# Minibinder variants against the addiction module toxin RelE

Target, the bacterial toxin RelE: MSDLVEVCVGKTFRVFMTKGVAKRFDKTDAKERARCRAWMMRFAEDGHELLDDTKLKNEGHFSTGDKAGTKVAVWAFKAWQLRVYGGVVPGNIFVCTEIDDSKKQNSADRDLLKAAAKKLAPYL

Starting binder, 71 residues: MTDLEDLAEYIKEVMAEAREKGLEEDYRKLEALLREVEEIERRGYKHSDFKRVMDIFEEAERLNREVEAAQ

Modelled complex:
């Protein structure tokens, strides 16, 4: 709760970043930030339905690292080289838990996807 | 920070490039978009602004492509 920064609120979802992600996000290039935030706003309003894989991609399911073996879907908001990873948690909330501002390839960094999932655990 | 600070910064960056390239019409269009963003930000972004903000963003994207392609 106190570790989260609210990014935007729409009809369907509220979108947050962890403070660590927000700090790095604020240092990215302005057009990457603006585009990425626009996708978050559209997601908050309408969910993923109006966002194709070039904007918001389901990267698959990853372990949260708990004893029960809980897995969560990790999604990526995409703007040029910027990737912001997170997932949907209870209450129609999306939490951004990892960020990569140096992405050079289409495929996501699996270590970041795993870290993103682990960081979602407190909010499940 | 406000919901629209990133969009305003983006528009300002495109404006700077348009001015550098002498693209006066593009600069003027971007300046008008920036004023609208700043007004929404000043009075406080509300949910009813969503569609207009997204329209502004898409126009800024179009103008950015035009300015980048010039020269």
């Amino acid at each position: 709760m106190s570790d989260l920064v609210e990014v935007c609120v729409g009809k369907t979802f509220r979108v947050f970043m962890t403070k660590g992600v927000a700090k790095r996000f604020d240092k990215t290039d302005a057009k990457e930030r603006a585009r990425c935030r626009a996708w978050m706003m559209r997601f908050a309003e309408d969910g993923h339905e109006l966002l194709d894989d070039t904007k918001l991609k389901n990267e698959g399911h990853f372990s949260t690292g708990d004893k029960a073996g809980t897995k969560v879907a990790v999604w990526a908001f995409k703007a040029w080289q910027l990737r912001v990873y997170g997932g949907v948690v209870p209450g129609n909330i999306f939490v951004c838990t990892e960020i990569d501002d140096s992405k050079k390839q289409n495929s996501a960094d699996r270590d970041l996807l795993k870290a993103a999932a682990k960081k979602l655990a407190p909010y499940l | 920070m406000t919901d629209l600070e990133d969009l305003a910064e983006y528009i300002k960056e495109v404006m700077a490039e348009a001015r550098e390239k002498g693209l006066e019409e593009d600069y003027r269009k971007l300046e008008a978009l920036l004023r609208e963003v700043e007004e929404i930000e000043r009075r406080g972004y509300k949910h009813s602004d969503f569609k207009r903000v997204m329209d502004i963003f898409e126009e800024a994207e179009r103008l950015n492509r035009e300015v980048e392609a010039a020269q």

The site centers on a helical stretch of RelE from Ala30 to Glu45. It is rich in positive charge (Lys31, Arg33, Arg35, Arg37, Arg42), with nonpolar surface at Ala30, Ala34, Ala38, Trp39 and Met41. The binder meets it with helices 1 and 3.

All structures and binding effects here come from computation rather than measurement. Each design is made from the best one so far, called the template, and its mutations carry forward only if it ranks higher.

## Glu9→Gln and Glu36→Gln

Binder Glu9, in helix 1, rests on target Ala30 and forms a salt bridge with Arg33, while Glu36 in helix 2 has no steady contact. The variant is predicted to bind more tightly than the starting design and becomes the template.

Gln9 keeps the Ala30 contact without the salt bridge, Gln36 stays off the target, and binder His47 leaves target Lys11. These contacts do not explain the gain.

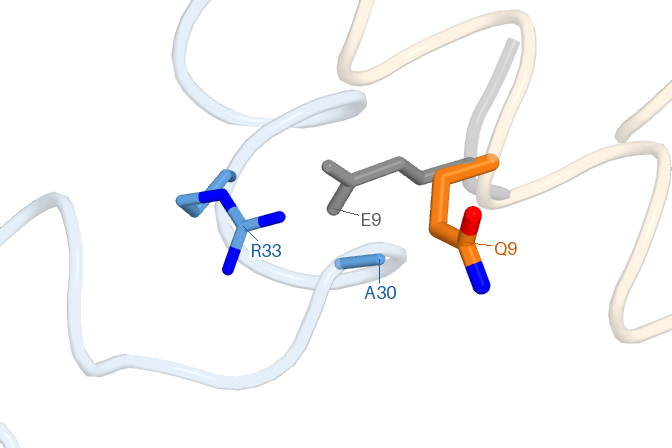
Glu9→Gln beside target Ala30 and Arg33, with the old side chain gray, the new one orange and target residues blue. These views use one predicted model apiece and draw its polar contacts as dashes; the discussion ignores those that don't recur across predictions.

## Glu5→Ser

Binder Glu5 sits in helix 1 without a lasting target contact. Against the template, predicted binding is stronger, and Ser5 carries forward. Serine makes no steady contact either, so the interface offers no direct explanation.

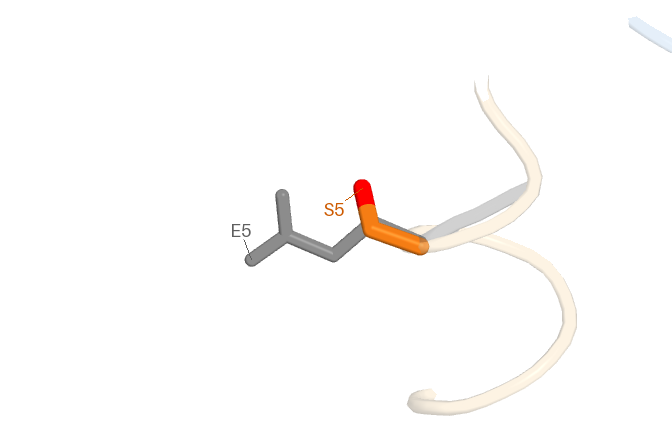
Glu5→Ser, with no target residue near enough to draw.

## Glu61→Trp

Binder Glu61, in helix 3, pairs with target Arg35. The mutation is a large computed regression from the template.

Trp61 lies against target Arg35, Ala38 and Trp39, while binder Phe57 shifts from Arg35 and Trp39 toward target Ala34 and Met41. The indole probably displaces Phe57 as well as costing a salt bridge.

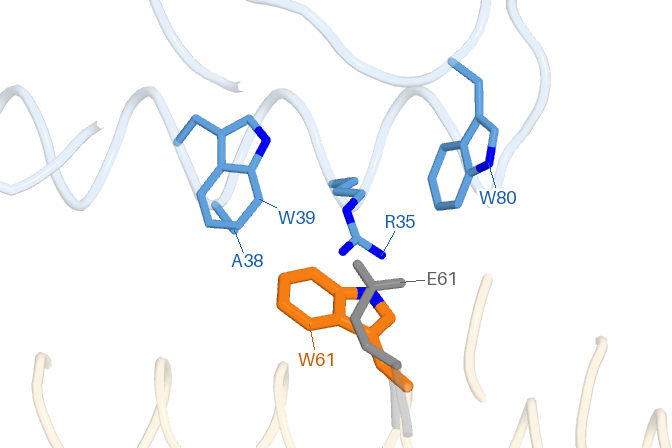
Glu61→Trp with target Arg35, Ala38, Trp39 and Trp80.

## Gln9→Trp

Binder Gln9 rests against target Ala30. Predicted binding by the tryptophan variant trails that of the template.

Trp9 only grazes Ala30, binder Asp6 loses its packing against target Arg37, and binder Glu13 approaches the like-charged target Asp29. The ring seems to unsettle its neighbors without finding a surface to cover.

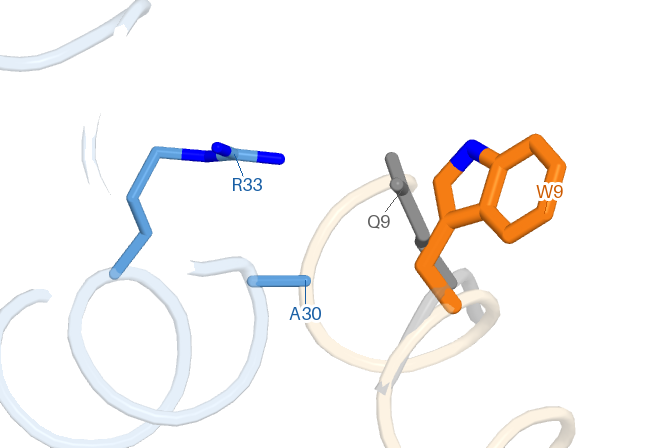
Gln9→Trp with target Ala30 and Arg33.

## Asp6→Trp, Tyr10→Ile, Phe50→Asn and Phe57→Asp

In helix 1, Asp6 bridges target Arg33 and Arg37, and Tyr10 covers Lys31 and Ala34. In helix 3, Phe50 meets target Met41, Arg42 and Glu45, and Phe57 meets Arg35, Ala38 and Trp39. Predicted affinity falls far below the template's.

The variant cannot be placed reliably on RelE. Removing an acid and three interface rings together plausibly strips away too much, though no single mutation can be blamed.

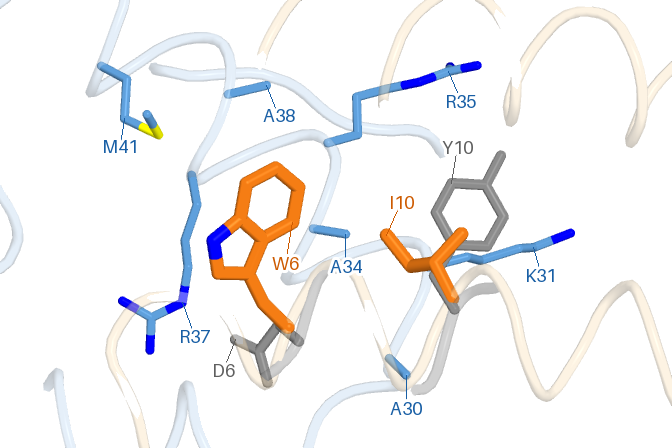
Asp6→Trp and Tyr10→Ile laid onto the template's pose, near target Lys31, Ala34 and Arg37.

## Phe50→Trp, Met54→Ile, Phe57→Lys and Glu58→Trp

All four positions lie in helix 3. Between the two interface phenylalanines, Met54 contacts target Ala38, Met41 and Arg42, while Glu58 brushes Trp39. The set is a large predicted loss for binding.

No dependable pose emerges. Lysine near target Arg35 may be repelled, and the reshaped neighbors may fit poorly, but their effects cannot be separated.

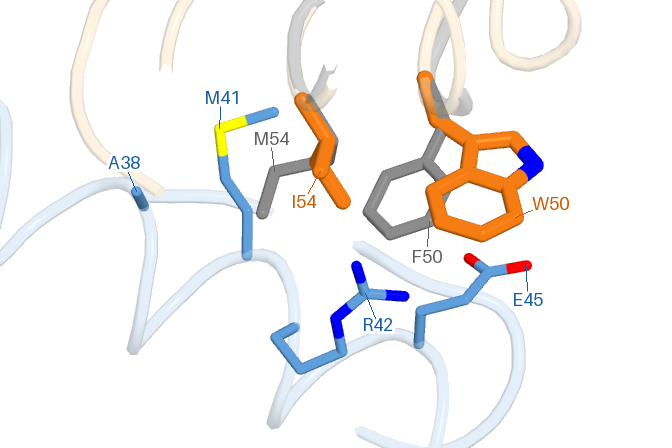
Phe50→Trp and Met54→Ile laid onto the template's pose, with target Ala38, Met41, Arg42 and Glu45.

## Asp6→Glu

Binder Asp6 lies against target Arg33, Ala34 and Arg37, forming salt bridges with both arginines. The modelled complex binds far less tightly than the template's.

The glutamate keeps these contacts, and binder Asn64 gains a hydrogen bond to target Lys31. However, the new carboxylate sits near target Asp26, and binder Glu13 nears target Asp29. The extra methylene likely carries the charge into a repulsive setting.

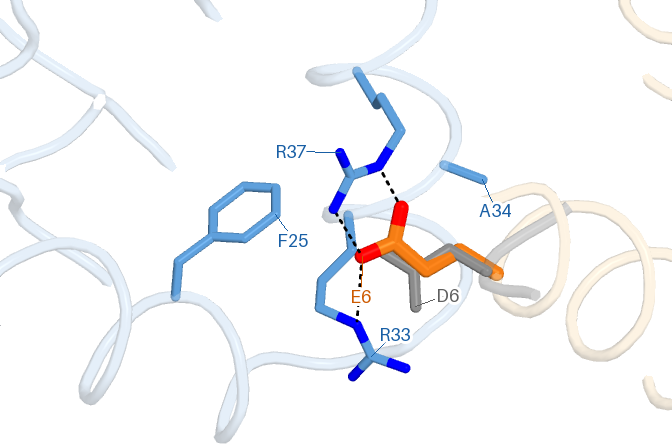
Asp6→Glu with target Phe25, Arg33, Ala34 and Arg37.

## Leu7→Ile

Binder Leu7, in helix 1, makes glancing contact with target Ala34. Compared with the template, computed binding is weaker.

Ile7 is equally peripheral. The binder's first two residues gain contacts with target Glu6 and Cys8, while its Gln9 and His47 lose packing against target Ala30 and Glu45. Branching close to the backbone may alter how the helix sits.

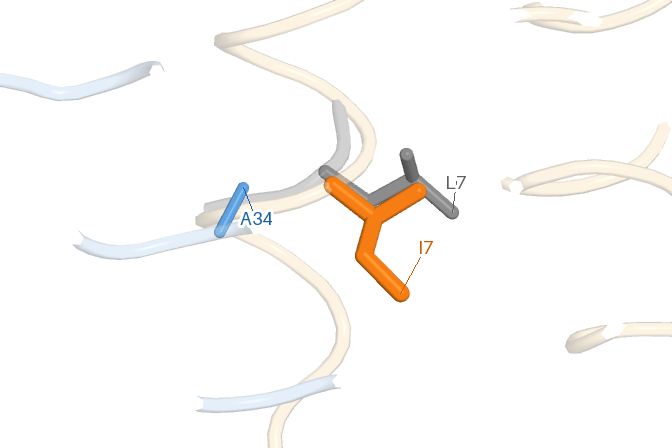
Leu7→Ile beside target Ala34.

## Glu13→Tyr

Binder Glu13, in helix 1, just reaches target Ala30. The design is a predicted step back from the template.

Tyr13 covers target Ala30 and Lys31, and binder Asn64 hydrogen bonds to Lys31, but Asp6 loses packing against target Arg37. The added bulk may gain local contact at the expense of fit further along the helix.

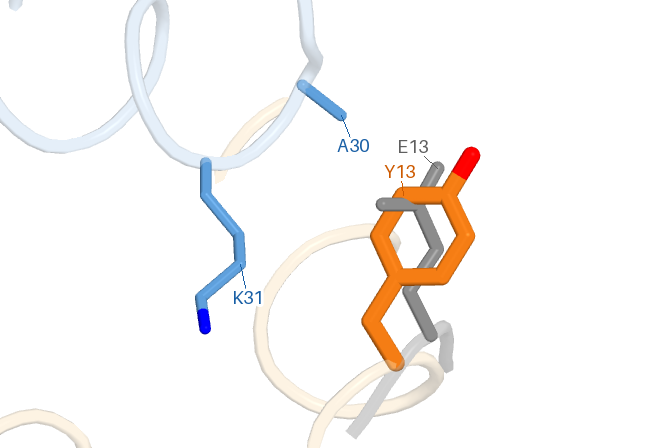
Glu13→Tyr with target Ala30 and Lys31.

## His47→Arg and Phe50→Arg

In helix 3, His47 hydrogen bonds to target Glu45, and Phe50 spans target Met41, Arg42 and Glu45. Predicted binding falls far behind that of the template.

Arg47 moves to target Gly10. Arg50 pairs with Glu45, hydrogen bonds to the backbone of target Val9 and retains Met41, but leaves Arg42. These polar links apparently cannot repay the loss of the ring and the addition of two positive charges beside a basic surface.

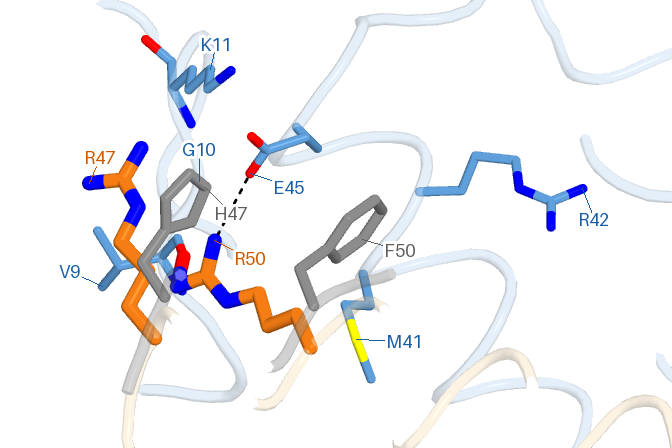
His47→Arg and Phe50→Arg with target Val9, Gly10, Met41, Arg42 and Glu45.

## Gln9→Glu, Glu13→Val, Glu41→Met and Ala60→Val

Binder Gln9 rests on target Ala30, which Glu13 brushes. Glu41 in helix 2 and Ala60 in helix 3 have no steady target contact. Predicted affinity improves, and all four mutations enter the template.

Glu9 restores the salt bridge to target Arg33, and Val13 lightly touches Ala30 and Lys31. That lysine gains a salt bridge from binder Glu17 and a hydrogen bond from Asn64. Better charge matching is a plausible cause, although no mutation is isolated.

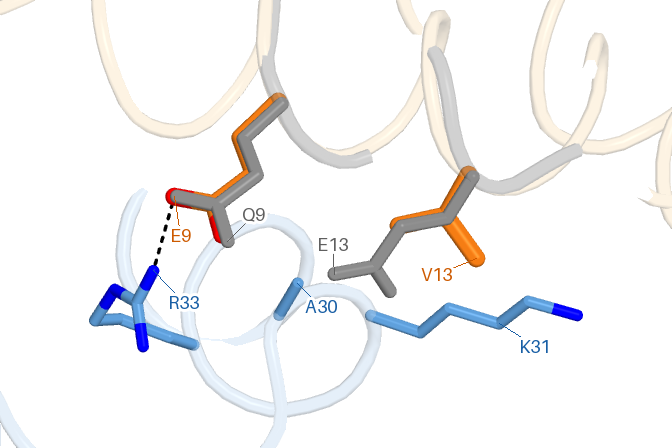
Gln9→Glu and Glu13→Val with target Ala30, Lys31 and Arg33.

## Val13→Leu and Tyr45→Met

Binder Val13 skims target Ala30 and Lys31, and Tyr45, in a binder loop, skims target Met41. The pair is a computed loss for binding.

Leu13 settles against Lys31, Met45 remains marginal, and binder Asp6 loses packing against target Arg37. Tyr13 caused the same loss, suggesting that position 13 suits a compact residue, though Met45 may contribute.

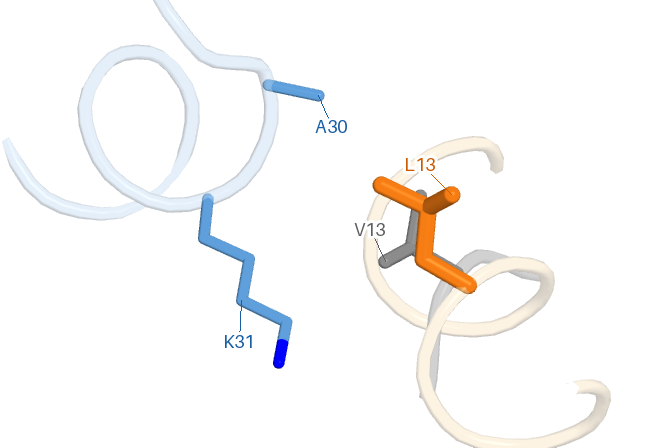
Val13→Leu with target Ala30 and Lys31.

## His47→Arg and Met54→Leu

Binder His47 hydrogen bonds to target Glu45, and Met54 lies across target Ala38, Met41 and Arg42. The variant is expected to bind less tightly than the template.

Arg47 forms a salt bridge with Glu45, and Leu54 keeps methionine's partners. Yet binder Phe50 loses packing against target Arg42, as does Asp6 against Arg37. Either the branched leucine or the added charge could disturb the fit.

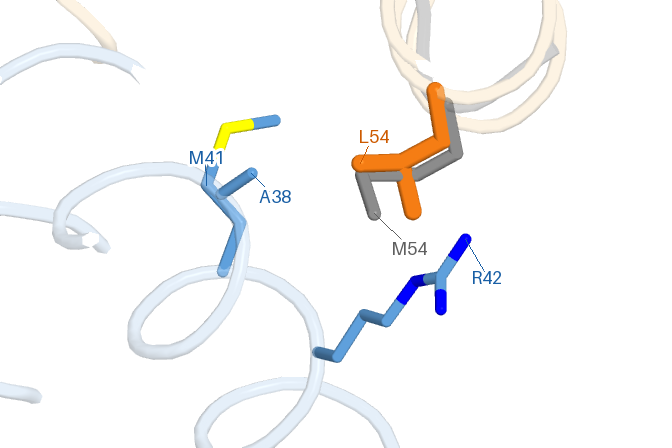
Met54→Leu with target Ala38, Met41 and Arg42.

## Asp3→Tyr, Phe50→Tyr, Phe57→Asp and Glu58→Tyr

Asp3, in the binder's opening loop, grazes target Val7 and Arg37, and Glu58 grazes Trp39. The two phenylalanines cover the target helix between Arg35 and Glu45. Predicted binding is weaker than the template's.

Tyr3 gains packing against target Arg37, Ala38 and Met41, Tyr50 loses Arg42, and Tyr58 finds no steady partner. Asp57 trades the ring's packing for a salt bridge to Arg35. The loss of helix 3 packing probably outweighs these additions.

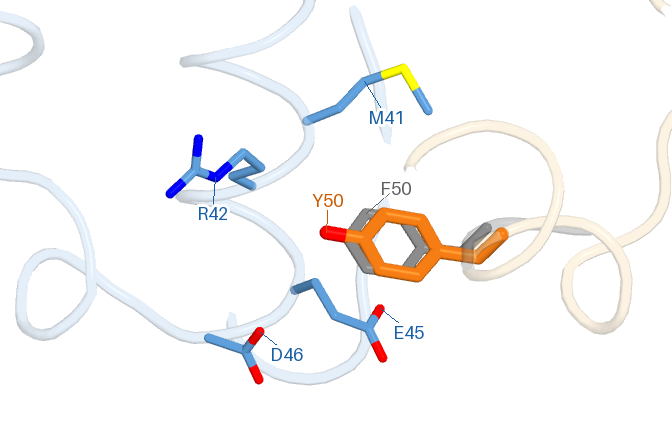
Phe50→Tyr with target Met41, Arg42, Glu45 and Asp46.

## Val14→Arg

Binder Val14, in helix 1, lightly touches target Lys31. The mutation is a large predicted regression from the template.

Arg14 places positive charge beside Lys31, which loses its salt bridge to binder Glu17 and its hydrogen bond to Asn64. Repulsion likely breaks up this polar network.

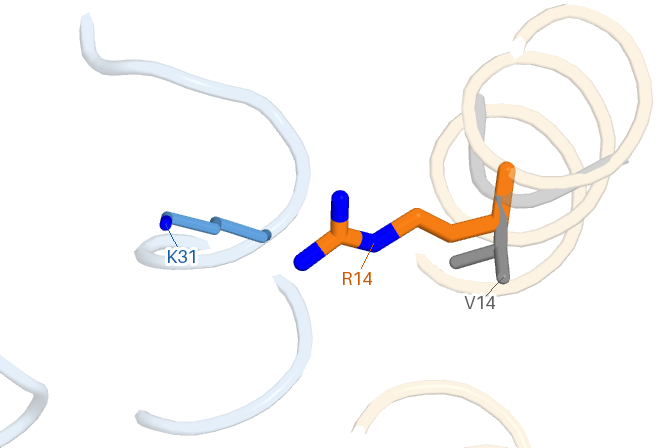
Val14→Arg beside target Lys31.

## Glu9→Leu, Val13→Asp, Phe50→Met and Glu61→Trp

Binder Glu9 and Glu61 pair with target Arg33 and Arg35, respectively. Val13 borders target Ala30 and Lys31, and Phe50 covers Met41, Arg42 and Glu45. Computed binding trails the template's by a wide margin.

The pose is too uncertain to assign contacts. Two salt-bridging acids are gone, and Glu61→Trp, costly on its own, is a likely contributor.

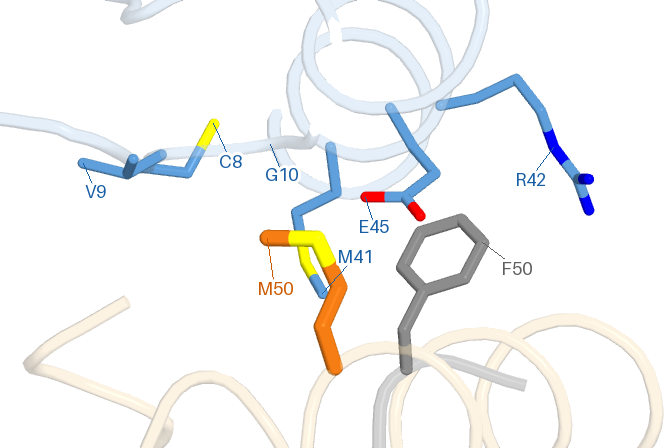
Phe50→Met with target Cys8, Val9, Gly10, Met41, Arg42 and Glu45.

## Asp6→Ser, Tyr10→Met, Glu38→Arg and His47→Ala

Binder Asp6 bridges target Arg33 and Arg37, Tyr10 covers Lys31 and Ala34, and His47 bonds to Glu45. Glu38 in helix 2 has no steady contact. Predicted affinity is roughly retained, and the template stays unchanged.

Ser6 hydrogen bonds to Arg33, Met10 keeps tyrosine's partners, and neither Arg38 nor Ala47 engages the target. Binder Tyr45 and Glu61 gain packing against target Met41 and Arg35. The mutations may each be tolerated, or their effects may cancel.

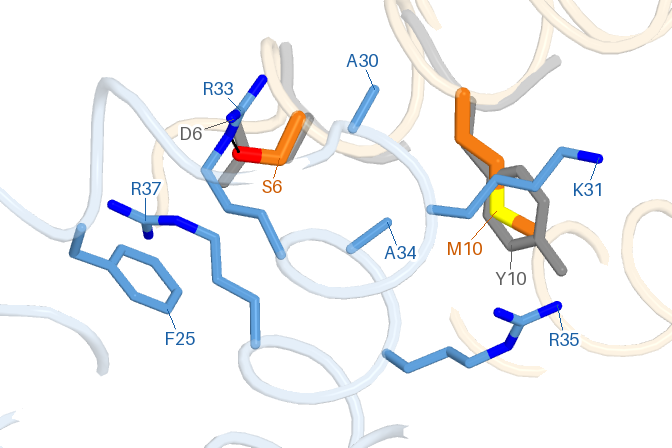
Asp6→Ser and Tyr10→Met near target Lys31, Arg33, Ala34 and Arg37.

## Ala32→Gly and His47→Ser

Binder Ala32, in helix 2, lacks a steady target contact, whereas His47 touches and hydrogen bonds to target Glu45. The pair is about neutral for predicted binding and is not carried forward.

Neither new residue engages RelE, which suggests that the histidine's hydrogen bond contributes little.

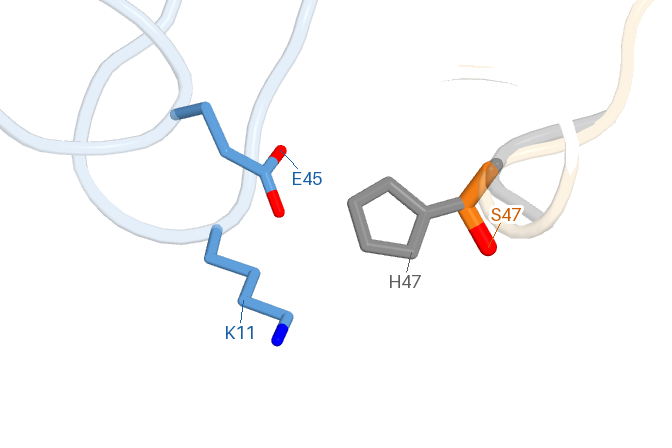
His47→Ser with target Lys11 and Glu45.

## Asn64→His

Binder Asn64, in helix 3, lies against target Lys31 and hydrogen bonds to it. The variant is predicted to bind less tightly than the template.

His64 scarcely reaches Lys31, which also loses its salt bridges to binder Glu17 and Glu68. The smaller amide may hold the lysine where both acids can reach it.

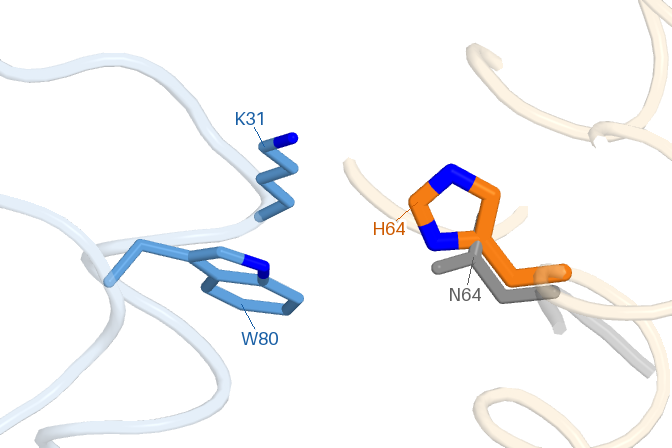
Asn64→His with target Lys31 and Trp80.

## Glu5→Ser, Glu13→Val, Glu36→Gln, Glu41→Met and Ala60→Val together

The best design overall: MTDLSDLAEYIKVVMAEAREKGLEEDYRKLEALLRQVEEIMRRGYKHSDFKRVMDIFEEVERLNREVEAAQ

It carries these five mutations, with position 9 back at glutamate. Its predicted binding is far better than the starting design's, and its interface is modelled with confidence.

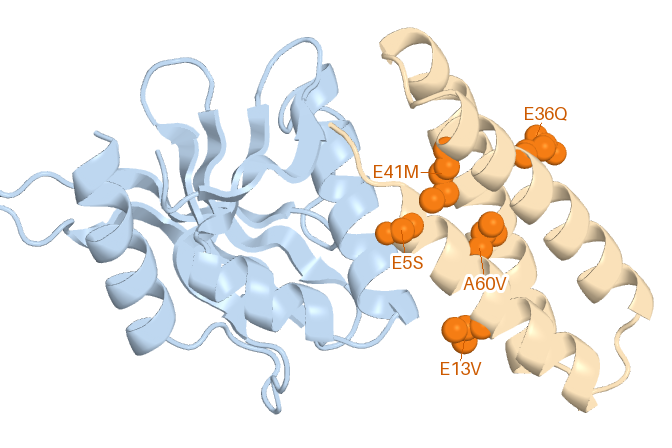
The final complex, with RelE pale blue, the binder pale orange and side chains that differ from the start as orange spheres.

## What RelE wants from a binder

The predictions favor a nonpolar strip on helix 3, made of Phe50, Met54 and Phe57, over target Ala38, Trp39, Met41 and the adjacent arginines. Every design that alters this strip ranks lower, although each carries several mutations.

Around the strip, they favor acidic and polar partners for the target's positive charges. Binder Asp6 meets Arg33 and Arg37, Glu61 meets Arg35, and Glu17, Asn64 and Glu68 surround Lys31. Binder position 9 accommodates glutamate or glutamine, and compact valines appear to suit positions 13 and 14. His47 seems dispensable, while Ser6 and Met10 are tolerated in one combination.

The predictions disfavor arginine at binder position 14, glutamate at 6, isoleucine at 7, histidine at 64 and large rings at 9, 13 or 61. They give little reward for a new contact that disturbs the existing packing or the network around target Lys31.